Fitting a minibinder to an Achromobacter IclR-ED domain

An arginine on a strand of the target, an IclR-ED domain-containing protein from Achromobacter, offered this 63-residue minibinder both a backbone to pair with and a long, charged side chain. All structures and binding effects described here were computed, and none was measured at the bench.

Target sequence: MIEPVLARVRDLTGETALLAKLADDKVVYLIVAESKQTIRFSHQPGGFKAVHATSSGKALLSVLSEDERQKWFKTYPGFASYTETTLTSQAAFDRDLQAGIQRGWQRSLGENVEDVMSISLGFKAYEQPFAIVVAGPLGRMQKNEATTGQQLKEVKALLYAALPSANLTFVGEDSR

Starting binder: EDWDTLTLSIAALDDSPSDSGRFTEAQREKAEEVLKEFGGGYEIITLRRDKENNTLILTLKKK

The binder's first strand lay alongside that target strand. Binder T5, T7 and S9 made backbone hydrogen bonds with target S42, R40 and T38, respectively, and W3 in the preceding loop paired with target Q44. Between them, binder D4 formed a salt bridge with target K49, L6 rested on target V116 and P137, and L8 met target T38 and I39. F38 on the binder's helix covered target I39 and P137, while binder Y42 and K62 reached target D115. Each candidate added binder substitutions to the working design, meaning the best one so far.

Swapped into the starting design, L6E, T7Q, F38Q and K62H impaired predicted binding. L6 and F38 had covered the nonpolar patch around target P137, T7 had hydrogen-bonded to target R40 and S42, and K62 had leaned on target D115. No reliable pose emerged to show new contacts, but burying glutamate and glutamine on that patch would plausibly have been costly.

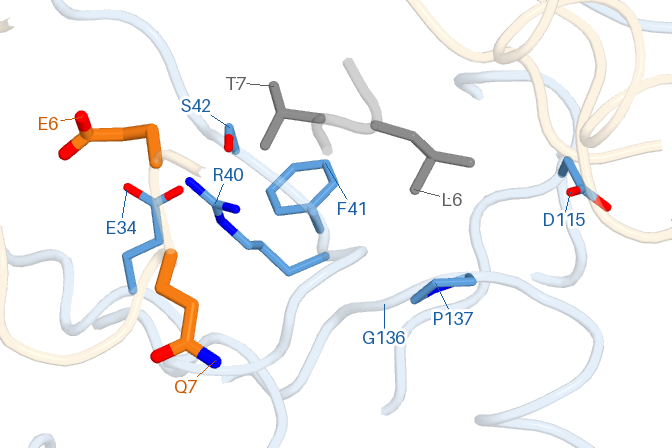
L6E and T7Q overlaid on the earlier pose near target R40, S42 and P137, with old side chains gray, new ones orange and target residues blue. These views use one predicted model apiece and draw its polar contacts as dashes; a bond that most other predictions lack is treated as absent in the text.

In the L8F and Y42F candidate, predicted recognition of the target was poorer. Phenylalanine lacked the hydroxyl that Y42 had offered target D115, and a ring at position 8 may have crowded target T38 and I39. The binder could not be placed with confidence, so both explanations remained inferences.

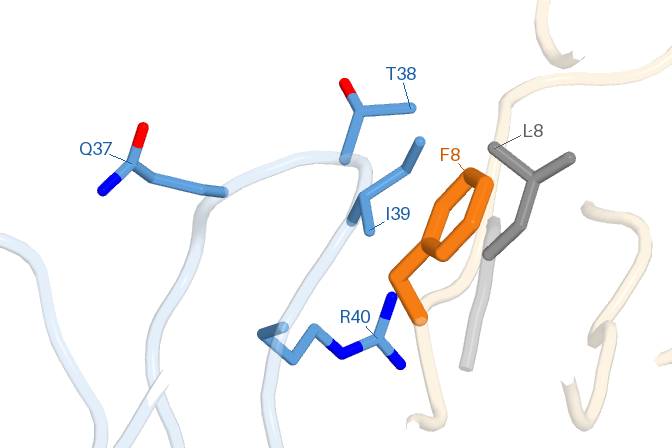
L8F overlaid on the earlier pose beside target T38 and I39.

D4E, L6I and F38I made what was likely a poorer binder, going by the prediction. Besides its salt bridge, D4 had touched target F41 and hydrogen-bonded to target H43. The new pose was uncertain, but since charge and hydrophobic character were preserved, side-chain length and shape probably mattered.

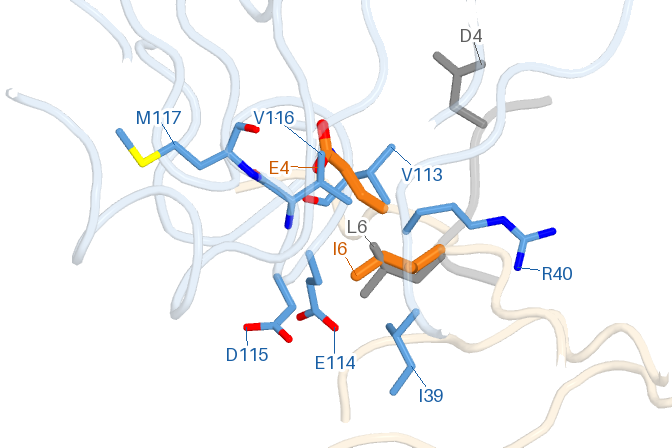
D4E and L6I on the earlier pose, with target I39, V113 and V116.

Carrying D4L, L6E and L60M, the binder was predicted to bind worse. It gave up the carboxylate facing target K49 and introduced one where leucine had met target V116 and P137, seemingly a mismatch at both sites. L60 had only grazed target I39, and no dependable pose showed what methionine did there.

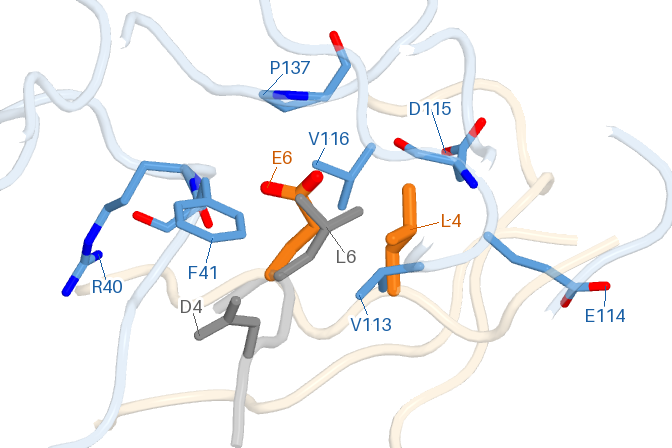
D4L and L6E on the earlier pose, with target F41, V116 and P137.

For T7I, L8V and V34I, the computed change in binding was a decrease. Isoleucine could not make threonine's side-chain hydrogen bonds to target R40 and S42, and valine had less reach than L8 toward target T38 and I39, which V34 had merely brushed. With the placement unresolved, the responsible substitution was unclear.

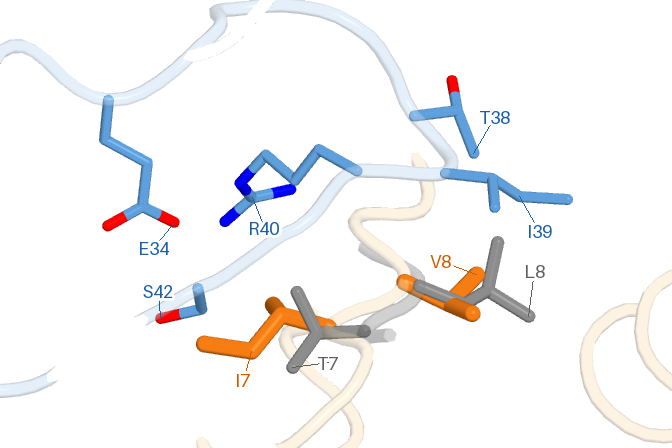
T7I and L8V with target T38, I39, R40 and S42.

Introducing T5F, F38I and Y42K weakened modelled binding and left no trustworthy pose. T5 had paired with target S42 through its backbone, which phenylalanine could in principle still do. Losing the ring over target I39 and P137 may have hurt, and any attraction between the new lysine and target D115 was apparently insufficient.

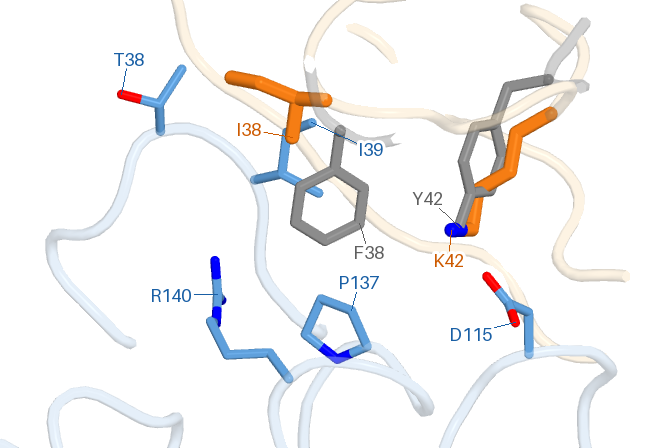
F38I and Y42K on the earlier pose, with target I39, D115 and P137.

With D4T, T5N, L6F and T7N, predicted recognition was about equal to the working design's. The binder sat differently, however. Positions 4 and 5 lost their steady contacts, F6 lay against target K21 and L30, and N7 made a backbone hydrogen bond to target Q128. This said little about tolerance at the original site, and the starting design stayed.

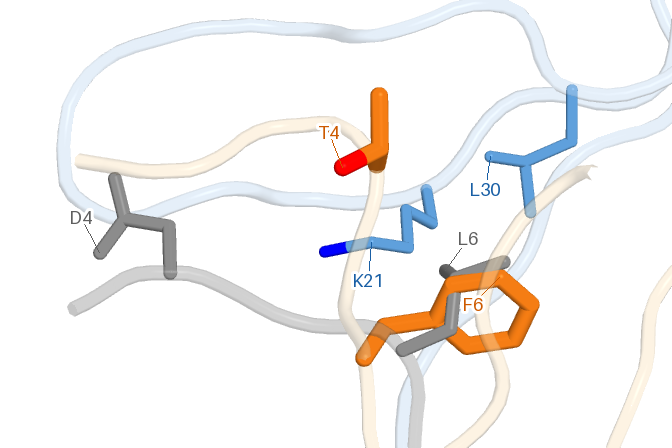
L6F and D4T with target K21 and L30, the old binder overlaid on the new pose.

T5W and Y42R gave a binder expected to be poorer, with no clear placement. Tryptophan added considerable bulk where T5 had paired with target S42, and arginine replaced the tyrosine bonded to target D115. As with lysine, a positive charge near that aspartate did not guarantee a gain.

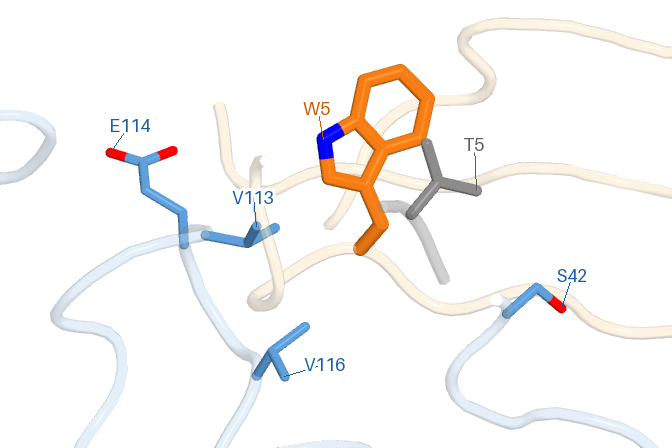
T5W on the earlier pose, with target S42, V113 and V116.

Bearing V34K and I57A, the binder was predicted to bind much like the working design. K34 still skimmed target I39 but no longer T38, and A57 lost a faint contact with target R40. Elsewhere, binder T7 shifted its packing from target S42 to R40, and binder K62 gained contact with target E114 and a salt bridge to D115. Both substituted positions seemed peripheral, and neither change was kept.

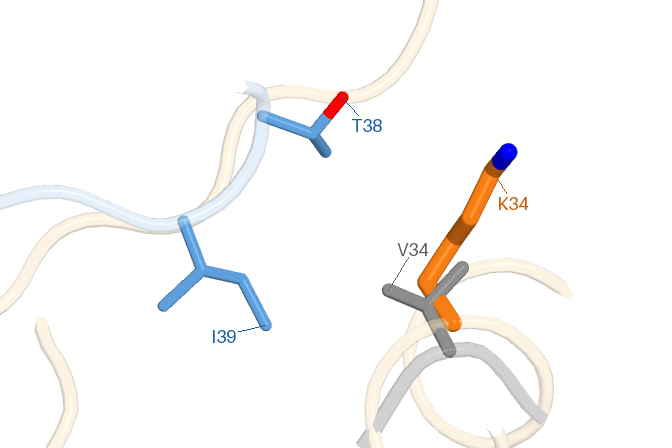
V34K beside target T38 and I39.

The calculated effect of D2F, D4E and F38Y was a drop in binding. D2 had held no steady contact, so suspicion fell on the longer acid facing target H43 and K49 and the added hydroxyl near target I39 and P137. The pose was too uncertain to confirm either.

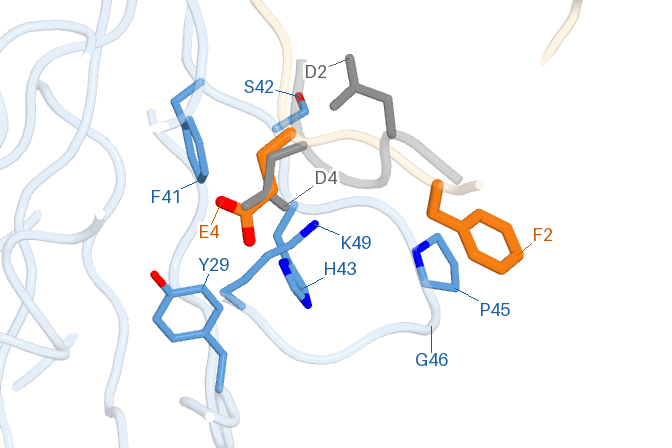
D4E and D2F with target F41, H43 and K49.

Swapped into the working design, W3H and T7I boosted predicted binding, and both were carried forward. H3 still lay against target Q44, though without tryptophan's backbone pairing. I7 kept the backbone bond to target R40 and replaced threonine's side-chain hydrogen bonds with packing across R40 and S42, while binder D4 gained packing on target H43. Isoleucine suits strands and may have fitted the arginine's aliphatic stem. Still, T7I had also appeared in a losing candidate and could not be credited alone.

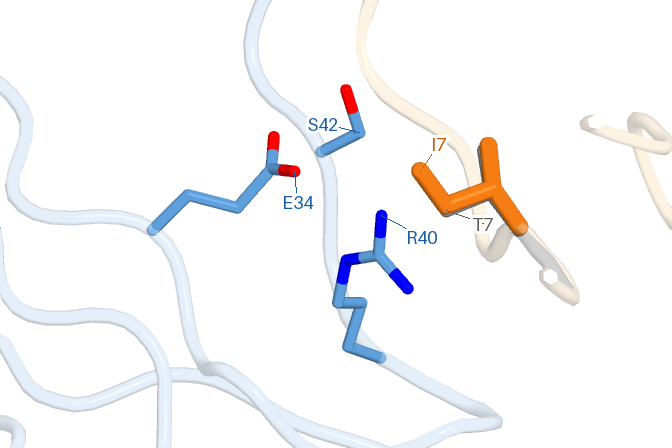
T7I with target E34, R40 and S42.

In the L6M and L8E candidate, modelled recognition was far poorer than in the new working design. L6 had been nestled among target F41, V116 and P137, and L8 against target T38 and I39. No credible pose remained. A charge beside I39 seemed the likelier problem, though flexible methionine could have contributed.

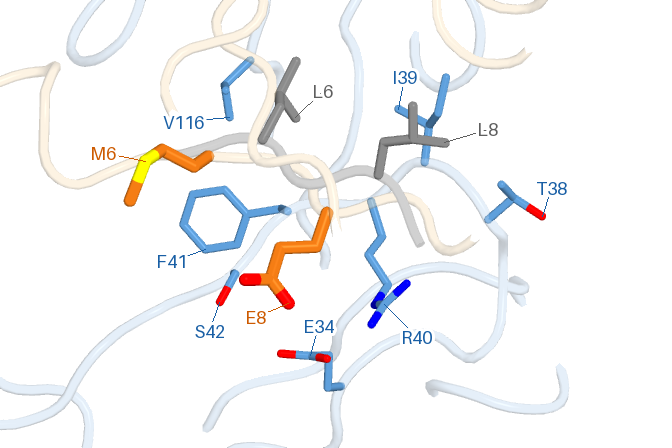
L6M and L8E on the earlier pose, with target T38, I39, F41 and V116.

D4H, L8T, F38W and L60Y produced a much poorer predicted binder, whose position was unresolved. Histidine removed the acid paired with target K49. The other substitutions all surrounded target I39, where a smaller, more polar residue at 8 and larger ones at 38 and 60 probably disturbed the fit.

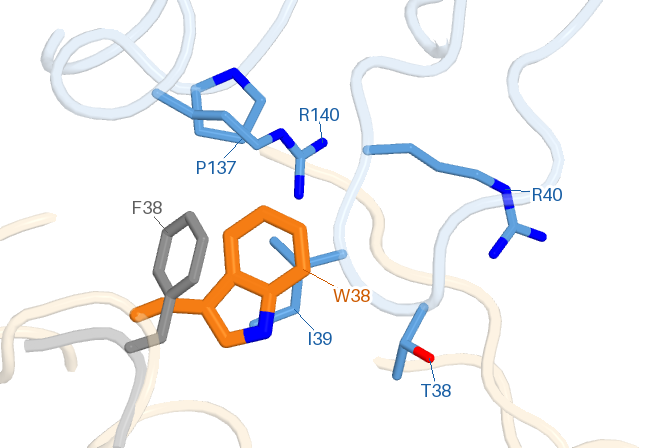
F38W on the earlier pose, with target I39, P137 and R140.

Carrying D2S, L6A, I7E and F38K, the binder was expected to bind far worse. In the working design, D2 had a salt bridge to target K49 and a hydrogen bond to target N112. Removing that acid, along with the nonpolar cover over target I39, R40, F41 and P137, plausibly explained why no convincing pose was found.

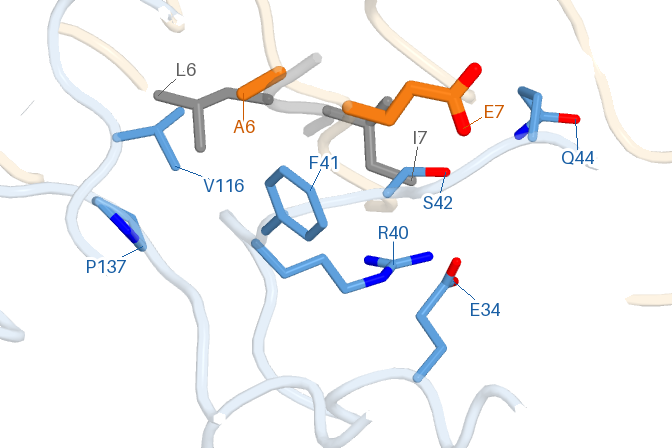
I7E and L6A on the earlier pose, with target R40, F41, S42 and P137.

For D2W and L8T, computed binding fell sharply. Tryptophan could not replace the charge pairing with target K49, and threonine offered target T38 and I39 less nonpolar surface than leucine. New contacts could not be assigned, so either loss might have dominated.

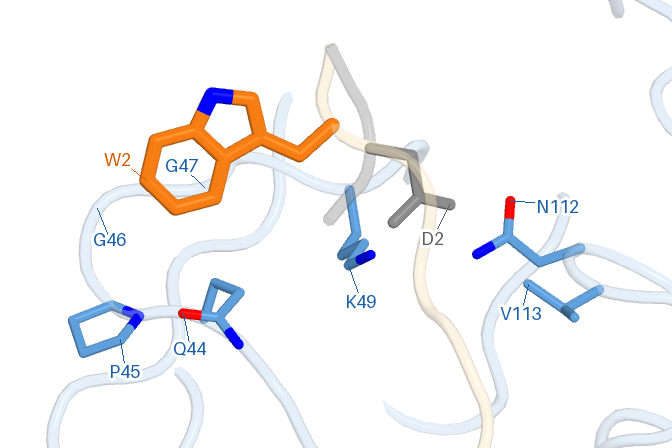
D2W with target Q44, K49 and N112.

Adding E1D, S9H and Y42M severely impaired predicted binding and left the pose in doubt. E1 had no steady partner, but S9 had paired with target T38 and hydrogen-bonded to target R40, and Y42 had both touched and bonded to target D115. Losing those hydroxyls was a reasonable explanation.

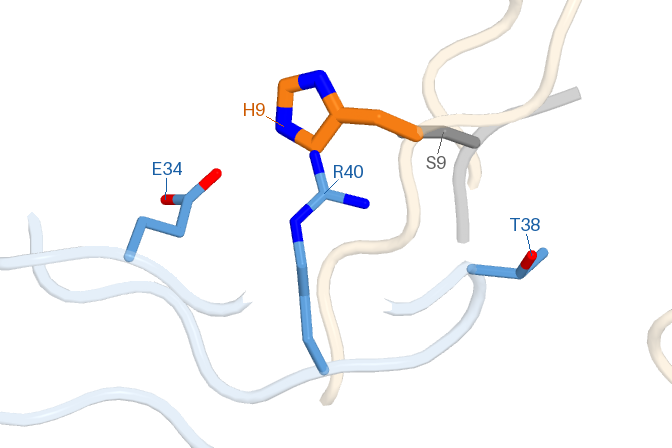
S9H on the earlier pose, with target E34, T38 and R40.

In the T5S, L47Q and T55E candidate, predicted recognition improved, and it became the working design. S5 kept threonine's backbone pairing with target S42, while positions 47 and 55, on the binder's second and third strands, had no steady target contact before or after. The contacts did not explain the gain.

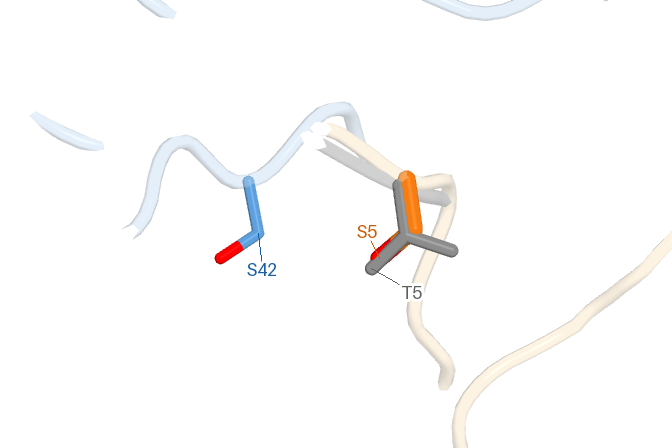
T5S beside target S42.

D2T, L8F and Y42M yielded a binder predicted to be much poorer, without a dependable pose. By then D2 only brushed target K49. That pointed toward the extra bulk against target T38 and I39 or the missing tyrosine at target D115, both features of earlier losing candidates.

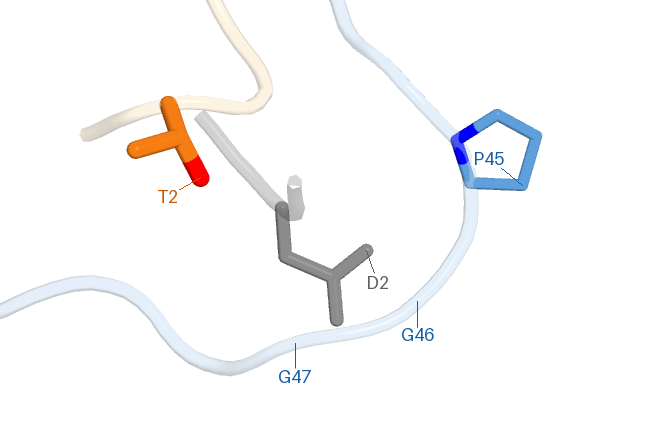
D2T on the earlier pose, with target P45, G46 and G47.

With E1S, S16D, P17K and E37D, the binder was predicted to bind better, and all four were kept. None of these loop or helix positions touched the target steadily in either form. Binder H3 gained a hydrogen bond to the backbone of target Q44, and binder D4 lost its packing on target H43, so the benefit may have been indirect.

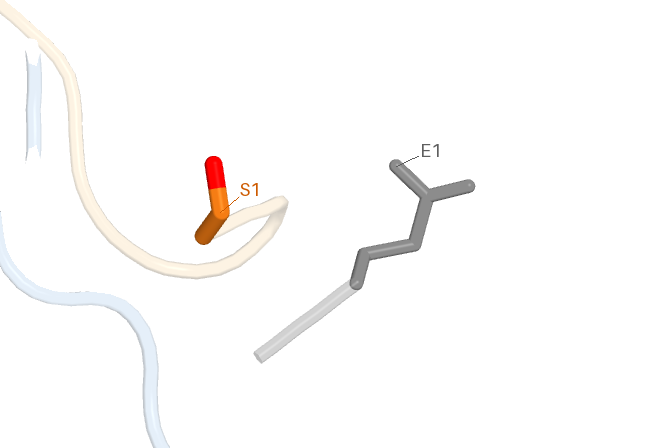
E1S, with the old binder overlaid on the new pose and no target residue near enough to draw.

That candidate was the best overall, with far better predicted binding than the start and a confidently modelled interface. It carried E1S, W3H, T5S, T7I, S16D, P17K, E37D, L47Q and T55E.

Final binder: SDHDSLILSIAALDDDKSDSGRFTEAQREKAEEVLKDFGGGYEIITQRRDKENNELILTLKKK

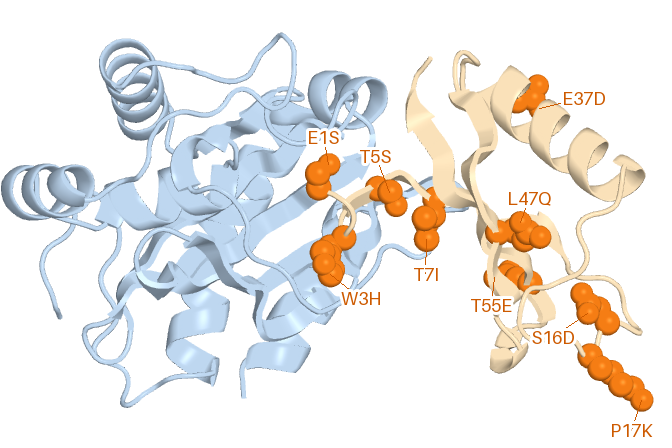
The final complex, with the target pale blue, the binder pale orange and side chains that differ from the start as orange spheres.

The predictions favored a binder that paired its backbone with target Q44, S42, R40 and T38 through positions 3, 5, 7 and 9. The preferred combination had histidine at 3, bonding to the backbone of target Q44 and P45, a small side chain at 5, isoleucine at 7 against target R40, and serine at 9 hydrogen-bonding to that arginine. Around this strand they favored a short acid at 4 for target H43 and K49, leucine at 6 for target F41, V116 and P137, and leucine at 8 with phenylalanine at 38 around target I39. Binder Y42 and K62 completed the interface at target D115.

The predictions generally disfavored candidates that put charged, polar or differently shaped residues at 6, 8 or 38, replaced the aspartate at 4, or removed the tyrosine at 42. Because substitutions always came in groups, these individual preferences remained inferences, but every predicted gain left those five residues intact.